# Predicted sequence effects in an 86-residue minibinder against an anti-sigma factor antagonist

The site examined here poses a mixed chemical problem. Target residues M69, A70, L73, I102 and L104 offer a greasy surface that rewards nonpolar side chains, but acidic E29, D31 and E107 and basic R97 lie around it, and exposed backbone near S66 and I102 can take hydrogen bonds. A binder must cover the first without leaving the rest unsatisfied.

The target is an anti-sigma factor antagonist from Amycolatopsis, possibly one domain of the full protein. Its residues are numbered along this sequence:

Target: MAPRPPLELLRIVSKPAGDGVAEIALTGEIDLSTTPQLDASLNEAFSPPKPKLVLLDMSGVQFLASAGMASLLRARDQARCDGVLLRLCALQQPVRRSLSLIGLDHELVIRESVEVARQDWVGEVS

The binder is a minibinder that meets the target with helix 1 and strand 4. The first running best was this starting design:

Starting design: MRSLFKALLLLVRKLAERAEEYKRPPNSEELREILVEAFPDYDGIEIEGLSEGTYTFTVGDVRIEAIFTRNGDKYDVDFRISEKED

In silico complex, binder last:
């Protein structure tokens, strides 16, 4: 069995967007070994002052394992508690398919791009 | 099942507990027993492959890759989910 290259770790870049929108860009694999990094970044994004909208740019995410799916659902619960909108953006097709196969695409809000997702809040007060 | 993901999370825990008890990942017979117990309404469970630390099986139309990673005297378990290939 050929191992995955060591550079399959998760990289996370937070992008300040202003106006109450936090943008988090994810690159790599989201699995049991990398979810602690994801959880820490999401917890920071929900820290006061809380944004109105959190955008997860997942265009660089190659794999999403069950541990990662659990992390995203916890983030959705946190967002609901805080009155924050959470959007998953630009999912690669295998990742989107894996969510659809187990019905999680109905539990998480997915948008085609960060640009599209940003429209979910800009013109409205909620 | 709306809770297929919930069933999979419970299965992760059971597999990790059994691997800790056995001091190794379950073999294919042990895995089948665990899967049949976990998914009693499925009669088409197939175990496709056993590699060091990785097991592939199907439940209905869903292909699951169970990844066992040794962590000291215990095992961590994670799932990758994809479509069953025909």
């Amino acid at each position: 069995m050929a191992p995955r290259p060591p550079l399959e770790l998760l990289r996370i870049v937070s992008k300040p967007a202003g106006d109450g929108v936090a943008e988090i860009a994810l690159t790599g694999e989201i699995d049991l070994s990398t979810t602690p990094q994801l959880d820490a970044s999401l917890n920071e994004a929900f820290s006061p002052p809380k944004p109105k909208l959190v955008l997860l740019d997942m265009s660089g995410v190659q794999f999403l394992a069950s541990a990662g799916m659990a992390s995203l659902l916890r983030a959705r619960d946190q967002a609901r508690c805080d009155g924050v909108l959470l959007r998953l953006c630009a999912l690669q097709q295998p990742v989107r398919r894996s969510l659809s196969l187990i019905g999680l695409d109905h539990e998480l809000v997915i948008r085609e791009s960060v640009e599209v997702a940003r429209q979910d809040w800009v013109g409205e007060v909620s | 099942m709306r809770s297929l993901f919930k069933a999979l999370l419970l299965l992760v825990r059971k597999l990790a507990e059994r691997a800790e008890e056995y001091k190794r990942p379950p073999n294919s017979e042990e895995l089948r027993e665990i899967l049949v117990e976990a998914f009693p309404d499925y009669d088409g469970i197939e175990i496709e492959g056993l590699s060091e630390g990785t097991y592939t099986f199907t439940v209905g139309d869903v292909r699951i890759e169970a990844i066992f990673t040794r962590n000291g005297d215990k095992y961590d378990v994670d799932f990758r989910i994809s479509e069953k290939e025909d």

Structures and binding effects alike are computed scores and models; nothing here was measured in an experiment.

Round 1. The mutation F5L changed a helix 1 residue of the binder. F5 lay against target residues M69, L73, I102 and L104. Predicted binding was weaker, and the running best was kept. L5 retained contact only with L73. Leucine is smaller than phenylalanine and not aromatic, so it probably covered too little of the greasy surface.

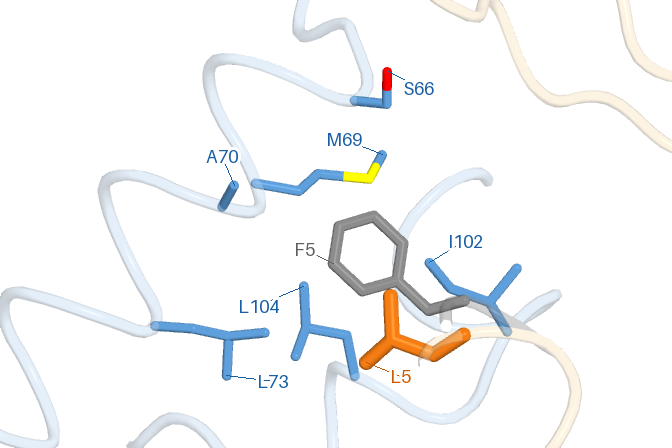
Close-up of F5L with target residues S66, M69, A70, L73, I102 and L104; the old side chain is gray, the new one orange and the target blue. Each close-up shows one of several predicted models, with close polar atoms joined by dashes; the text follows the consensus of the predictions, so the two can differ.

Round 2. V77I lengthened a nonpolar side chain on strand 4. V77 had only a marginal contact with target L32. Predicted affinity fell, so the starting design remained the running best. I77 still made only that slight contact, while the binder's I81 gained one with L101. These contacts do not explain the loss.

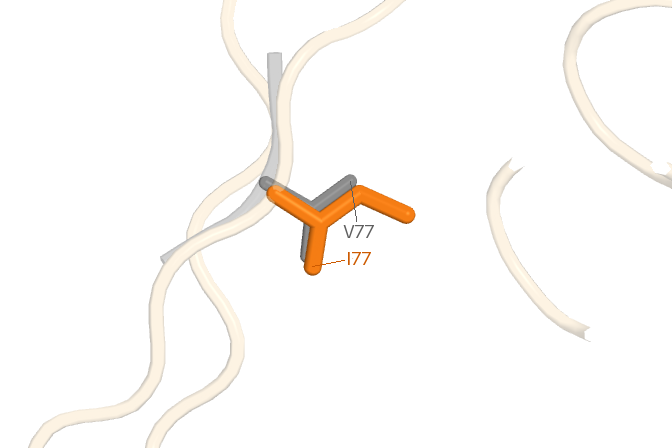
Close-up of V77I, where no target residue is close enough to be drawn.

Round 3. V12N and D78I were made together. V12, on helix 1, just reached target S66. D78, on strand 4, did much more: its side chain hydrogen-bonded to S66 and to the backbone of L32, S66 and A67, although it also sat near the like-charged D31. Predicted binding was far weaker, and V12N/D78I was not carried forward. The model gave no dependable placement for the new side chains. Isoleucine cannot form the side-chain hydrogen bonds of aspartate, a likely part of the problem, but the two mutations were not separated.

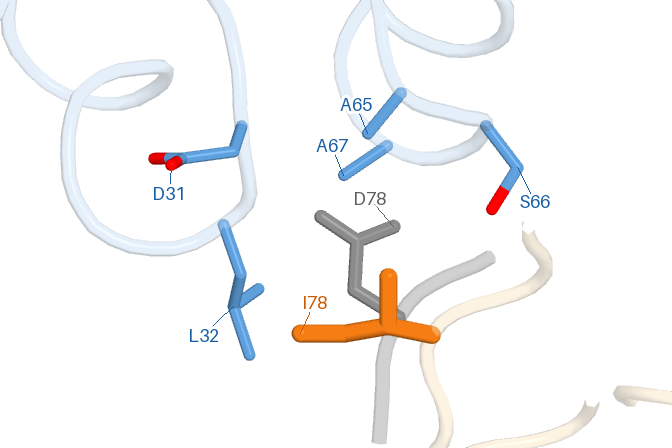
Close-up of D78I with target residues D31, L32, A65, S66 and A67.

Round 4. F5M/R80N altered both binding elements. F5 covered M69, L73, I102 and L104, while R80, on strand 4, formed salt bridges with target E29 and D31 and lay against F63. Predicted affinity dropped sharply, and the running best stood. No reliable interface emerged from which to read new contacts. The pair removed an aromatic ring and a positive charge, either of which could have mattered; their shares cannot be divided.

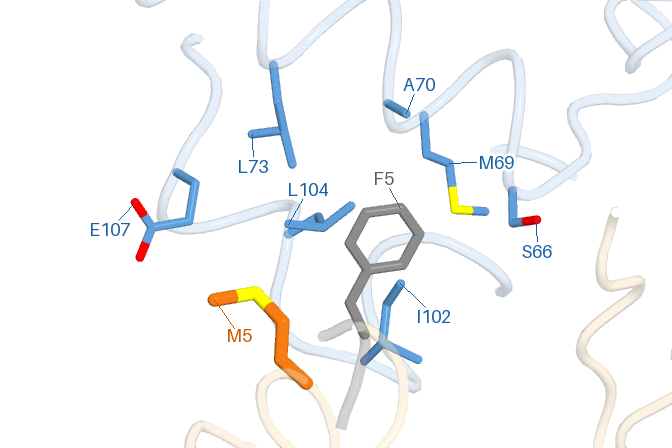
Close-up of F5M with target residues S66, M69, A70, L73, I102, L104 and E107.

Round 5. S51V/F79V/E83V placed three valines in the binder. S51, on strand 1, had no lasting target contact. On strand 4, F79 paired with S66 through backbone hydrogen bonds, and E83 formed a salt bridge with R97 while touching L101. The triple mutant had far weaker predicted binding and was dropped. Its modelled interface was too uncertain to interpret. Valine cannot replace the charge of E83, but whether that loss, or another of the three, was responsible remains open.

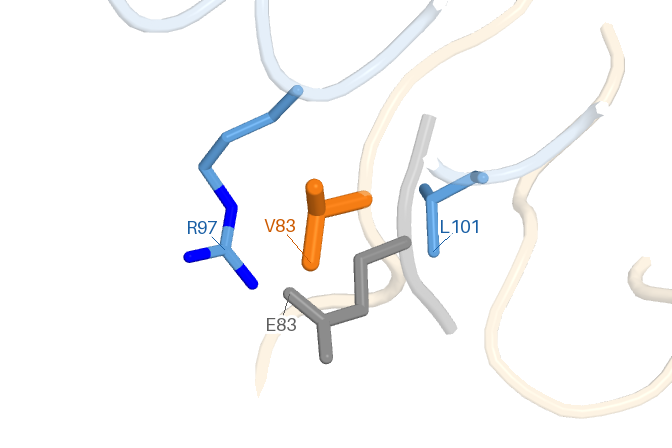
Close-up of E83V with target residues R97 and L101.

Round 6. D76F/R80W introduced two large aromatic residues on strand 4. D76 rested against target L32; R80 held salt bridges with E29 and D31 and contacted F63. The outcome was weaker predicted binding, with no change to the running best. F76 still met L32, whereas W80 moved to P5 and A65. Tryptophan has no positive charge to offer the two acids, which may have contributed, although D76F could also have played a part.

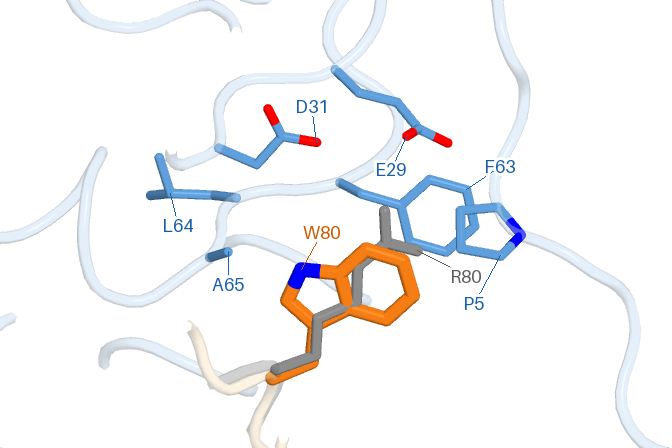
Close-up of R80W with target residues P5, E29, D31, F63, L64 and A65.

Round 7. R80Q tested this strand 4 position alone. As before, R80 bridged to target E29 and D31 and lay against F63. Predicted affinity declined, and arginine was retained. Q80 kept the F63 contact but formed neither salt bridge; the binder's D78 was also no longer close to D31. Glutamine is polar but uncharged, so the missing attraction to the acids is a plausible reason.

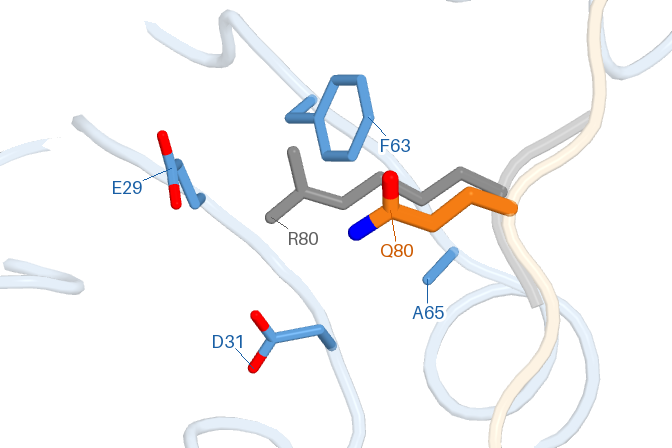
Close-up of R80Q with target residues E29, D31, F63 and A65.

Round 8. L9F replaced one nonpolar helix 1 residue with another. L9 had no steady contact with the target. Predicted binding became far stronger, and L9F entered the running best. F9 reached S66, M69, A70 and L73. Nearby, F5 gained a backbone hydrogen bond with I102 and contact with E107 but lost M69, while L8 gained I102. The larger aromatic side chain probably covered greasy surface that leucine had left open.

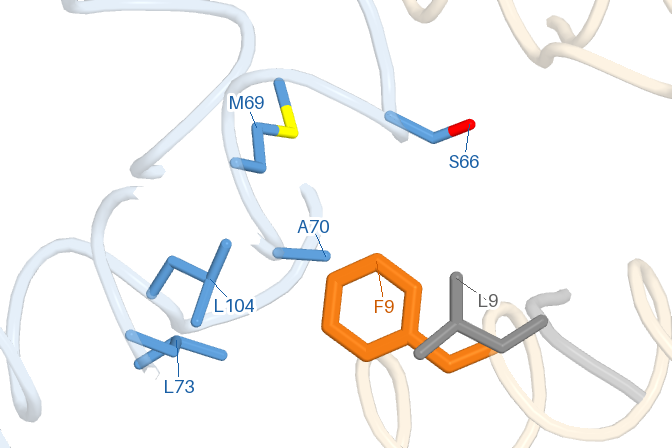
Close-up of L9F with target residues S66, M69, A70, L73 and L104.

Round 9. F9Y/E83S was tried on this new background. F9 covered S66, M69, A70 and L73, and E83 had its salt bridge with R97 and contact with L101. Predicted affinity fell steeply; F9 and E83 were kept. Y9 lost steady contact with the target, and S83 touched only L101. Binder D86 picked up a salt bridge with R97, but F5 lost E107 and L8 lost I102. Tyrosine's hydroxyl may be poorly suited to the greasy surface, though the double change leaves this unproven.

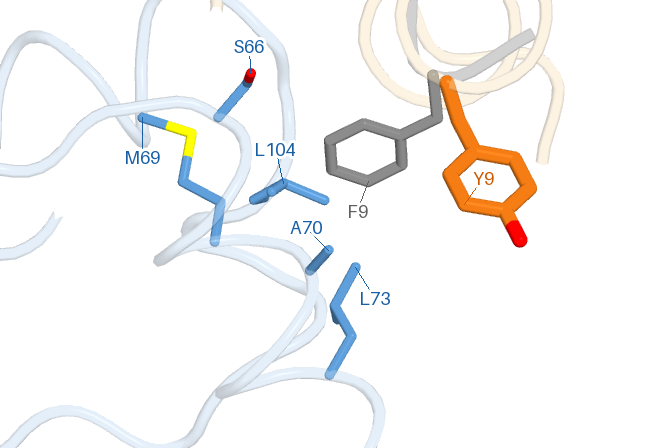
Close-up of F9Y with target residues S66, M69, A70, L73 and L104.

Round 10. I81V shortened a strand 4 side chain that contacted target M69 and I102. Predicted binding was weaker, and isoleucine stayed in the running best. V81 still met I102 but lost M69. With one carbon fewer, valine probably filled the greasy contact less well.

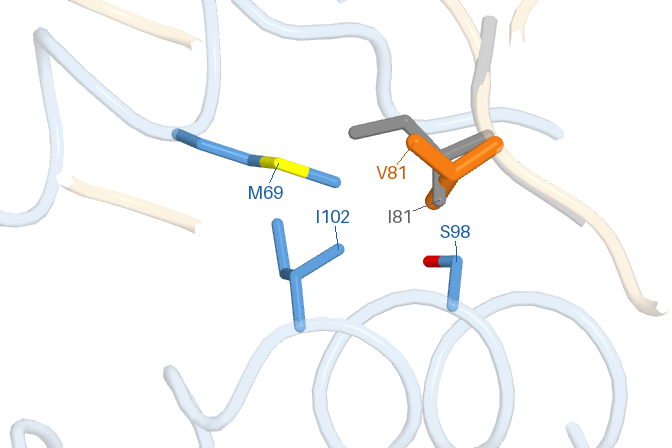
Close-up of I81V with target residues M69, S98 and I102.

Round 11. V12L/N71R/D78E combined changes in three places. V12 grazed S66, and N71, on strand 3, had no steady contact. D78 touched L32 and hydrogen-bonded through its side chain to S66 and to the backbone of L32, S66 and A67. Predicted affinity was essentially unchanged, so the running best was not replaced. L12 and R71 behaved like their predecessors. E78 kept the hydrogen bond to the L32 backbone and contacted D31, L32 and A65, while I81 gained L101. Glutamate preserves the acid group, which may be why the longer side chain was tolerated in this combination.

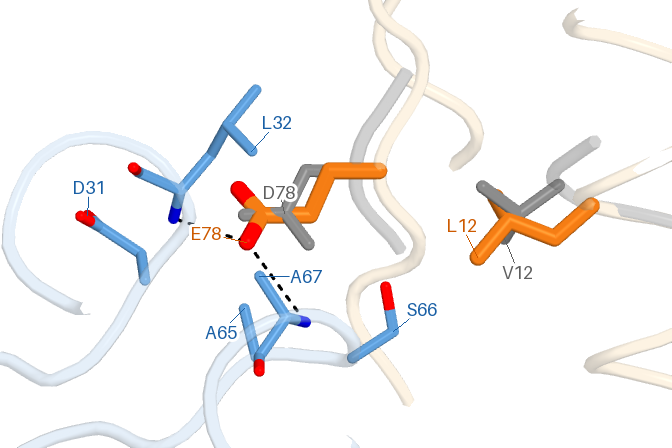
Close-up of D78E and V12L with target residues D31, L32, A65, S66 and A67.

Round 12. F5I/D76Q/D78E revisited three contact positions. F5 touched L73, I102, G103, L104 and E107 and shared a backbone hydrogen bond with I102; D76 met L32; D78 had the hydrogen bonds described in the previous round. Predicted binding was far weaker, and none of the three mutations was adopted. I5 kept only L73, I102 and L104, without the backbone bond. Q76 still met L32, and E78 again bonded to its backbone. Loss of the aromatic ring at position 5 is a reasonable suspect, but this trio cannot isolate it.

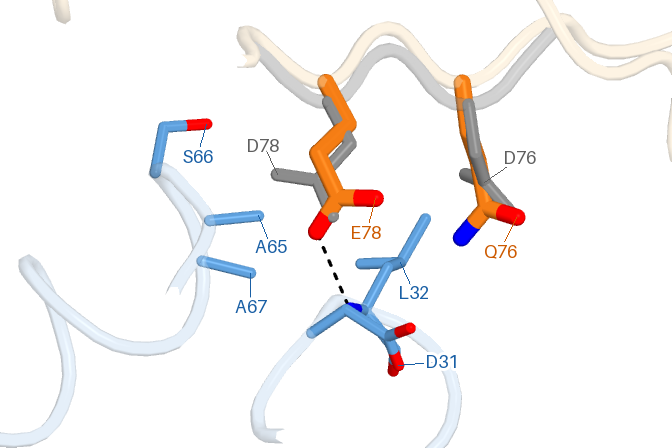
Close-up of D78E and D76Q with target residues D31, L32, A65, S66 and A67.

Round 13. D61H/E83P changed a loop residue and a strand 4 residue. D61 made only a fleeting contact with L101, while E83 bridged to R97 and touched L101. Predicted affinity held level, and the running best stayed as it was. H61 changed little; P83 lay against R97 and L101, and I81 gained L101. Since proline has no charge, the E83 salt bridge appears to add little net benefit here, unless D61H offset its loss.

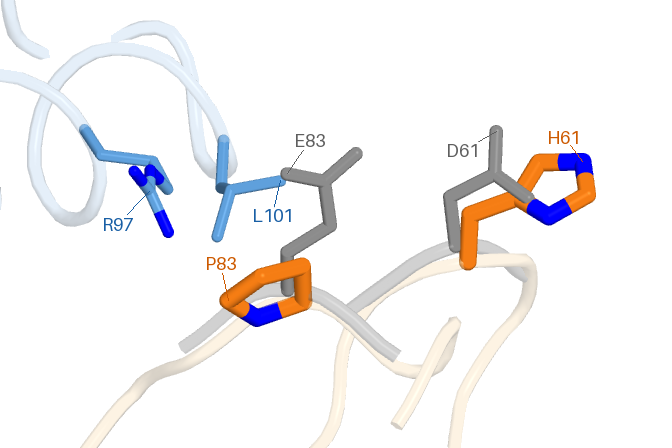
Close-up of E83P and D61H with target residues R97 and L101.

Round 14. F9M/R80W paired a helix change with a strand change. F9 covered S66, M69, A70 and L73; R80, in this background, contacted only F63. The pair brought a large drop in predicted binding and was rejected. M9 scarcely reached A70, and W80 met A65. F5 shifted to M69 and A70 but lost its backbone bond with I102 and its E107 contact, L8 lost I102, and I81 gained a backbone hydrogen bond to S98. Methionine lacks the aromatic ring of F9, a likely but unisolated cause.

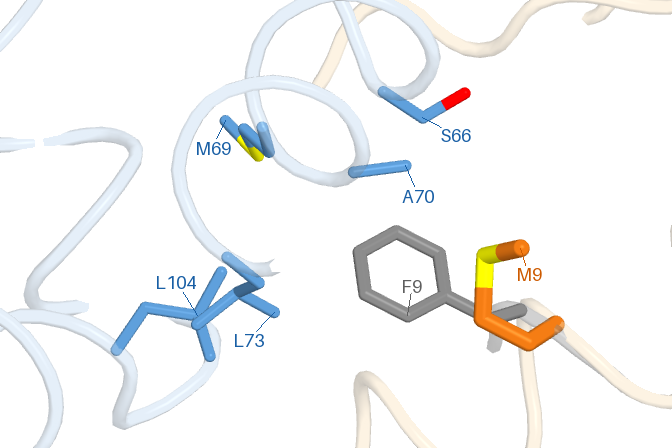
Close-up of F9M with target residues S66, M69, A70, L73 and L104.

Round 15. L8I/V62A/F79R altered three nonpolar residues. L8, on helix 1, touched I102; V62, on strand 3, touched L101; F79 contacted S66 and hydrogen-bonded with it through the backbone. Predicted affinity was far lower, leaving the running best intact. No trustworthy arrangement of the new side chains was obtained. Arginine brings charge and V62A removes bulk, but the individual effects are unknown.

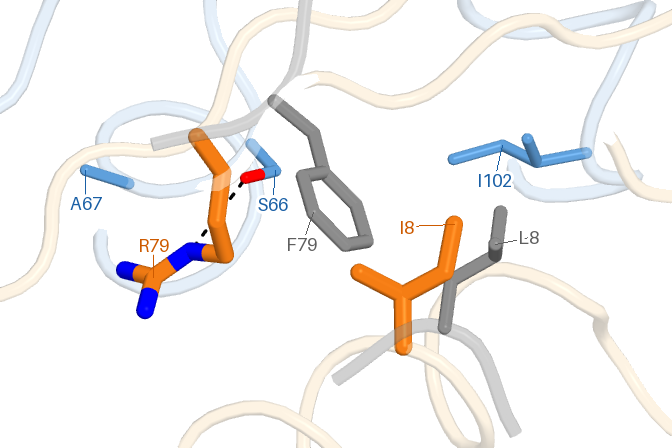
Close-up of F79R and L8I with target residues S66, A67 and I102.

Round 16. D78T/F79Y changed neighbours on strand 4. D78 supplied side-chain hydrogen bonds to S66 and to the backbone of L32, S66 and A67, and F79 held S66 through its backbone. Much weaker predicted binding followed, and both original residues were retained. The new contacts could not be assigned with confidence. Threonine is shorter and uncharged, so it may not replace aspartate's bonding, but F79Y may also have contributed.

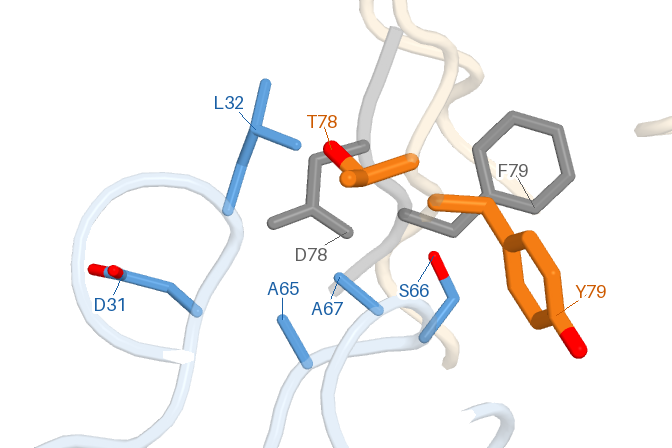
Close-up of D78T and F79Y with target residues D31, L32, A65, S66 and A67.

Round 17. E83R reversed a charge on strand 4. E83 formed a salt bridge with target R97 and contacted L101. Predicted binding showed no meaningful change, so glutamate remained in the running best. R83 sat near the like-charged R97 yet kept L101, while F9 gained L104. The original salt bridge therefore seems to contribute little overall, perhaps because the L101 contact persists.

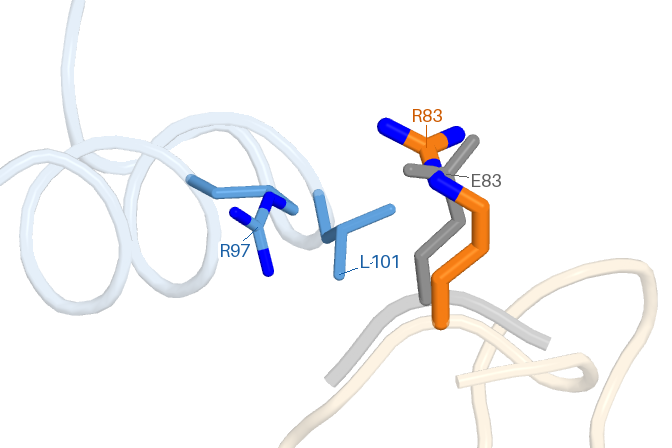
Close-up of E83R with target residues R97 and L101.

Round 18. F5W/R80Y exchanged one aromatic residue for another on helix 1 and arginine for an aromatic on strand 4. F5 met L73, I102, G103, L104 and E107 and had a backbone hydrogen bond with I102; R80 touched F63. Predicted affinity rose, and both mutations joined the running best. W5 preserved all those contacts. Y80 hydrogen-bonded to D31 and met F63 and A65, and I81 gained L101. Tyrosine joins an aromatic ring to a polar hydroxyl, which may suit this mixed patch, but the gain belongs to the pair.

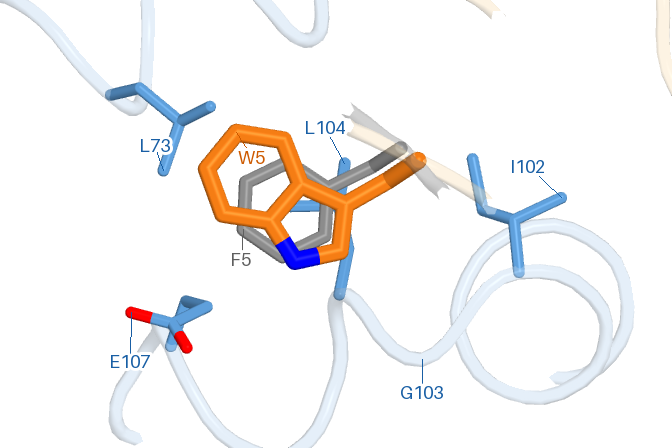
Close-up of F5W with target residues L73, I102, G103, L104 and E107.

Round 19. L4F/N71R/F79L made three further changes. L4, on helix 1, contacted I102; N71 had no steady target contact; F79 was joined to S66 by backbone hydrogen bonds. Predicted binding was stronger, and the triple mutant became the running best. F4 still met I102, R71 remained without steady contact, and L79 kept the backbone bonds while its side chain touched S66. I81 lost M69. The larger ring at position 4 may cover more nonpolar surface, but the gain cannot be assigned to any one mutation.

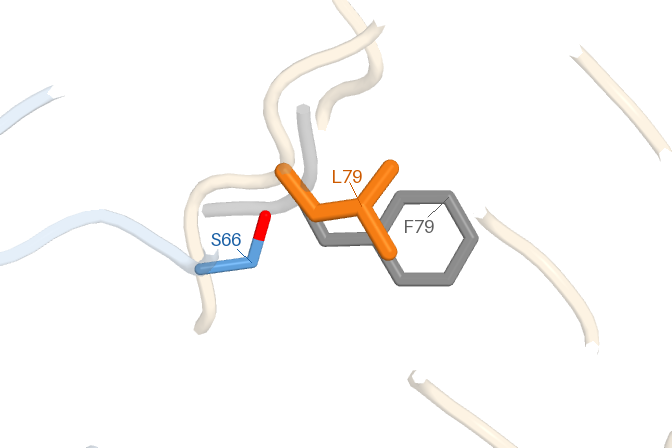
Close-up of F79L with target residue S66.

The last running best was also the overall best, with far stronger predicted binding than the starting design. It carries L4F, F5W, L9F, N71R, F79L and R80Y.

Final design: MRSFWKALFLLVRKLAERAEEYKRPPNSEELREILVEAFPDYDGIEIEGLSEGTYTFTVGDVRIEAIFTRRGDKYDVDLYISEKED

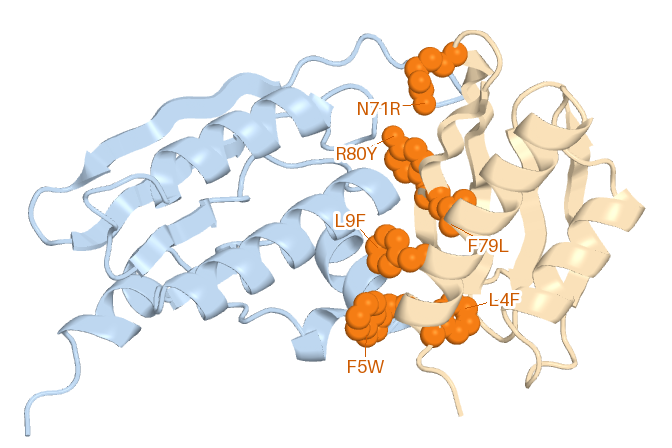
The whole final complex, with the target pale blue, the binder pale orange and the side chains that differ from the start shown as orange spheres.

What this target wants from a binder, according to the predictions, is first a nonpolar helix face. Position 9 favors phenylalanine, which covers S66, M69, A70 and L73; leucine was clearly inferior, and tyrosine and methionine appeared only in losing pairs. Position 5 favors a large aromatic residue near L73, I102 and L104. Leucine alone weakened predicted binding, methionine and isoleucine fell within losing combinations, and tryptophan was part of a winning pair. Phenylalanine at position 4 is compatible with I102, but its own benefit is unproven.

On strand 4, position 78 favors an acid that can hydrogen-bond around L32, S66 and A67. Aspartate is the safest choice; glutamate was tolerated once but also appeared in a losing trio, as did isoleucine and threonine in losing pairs. Position 81 favors isoleucine over the smaller valine. At position 80, near D31 and F63, tyrosine is promising, while glutamine was worse than arginine in the original background; asparagine and tryptophan have only losing combinations behind them. Position 79 should keep its backbone pairing with S66. Leucine is supported there as part of a winning trio, whereas valine, arginine and tyrosine were never tested alone.

Position 83 looks more permissive: arginine was neutral alone and proline neutral in a pair, so a salt bridge with R97 need not be a priority. The predictions advise against shrinking the nonpolar contacts at positions 5 and 81, and against giving up the acid at position 78 without a replacement for its hydrogen bonds. Even a small change with little visible contact, such as V77I, can carry a predicted cost.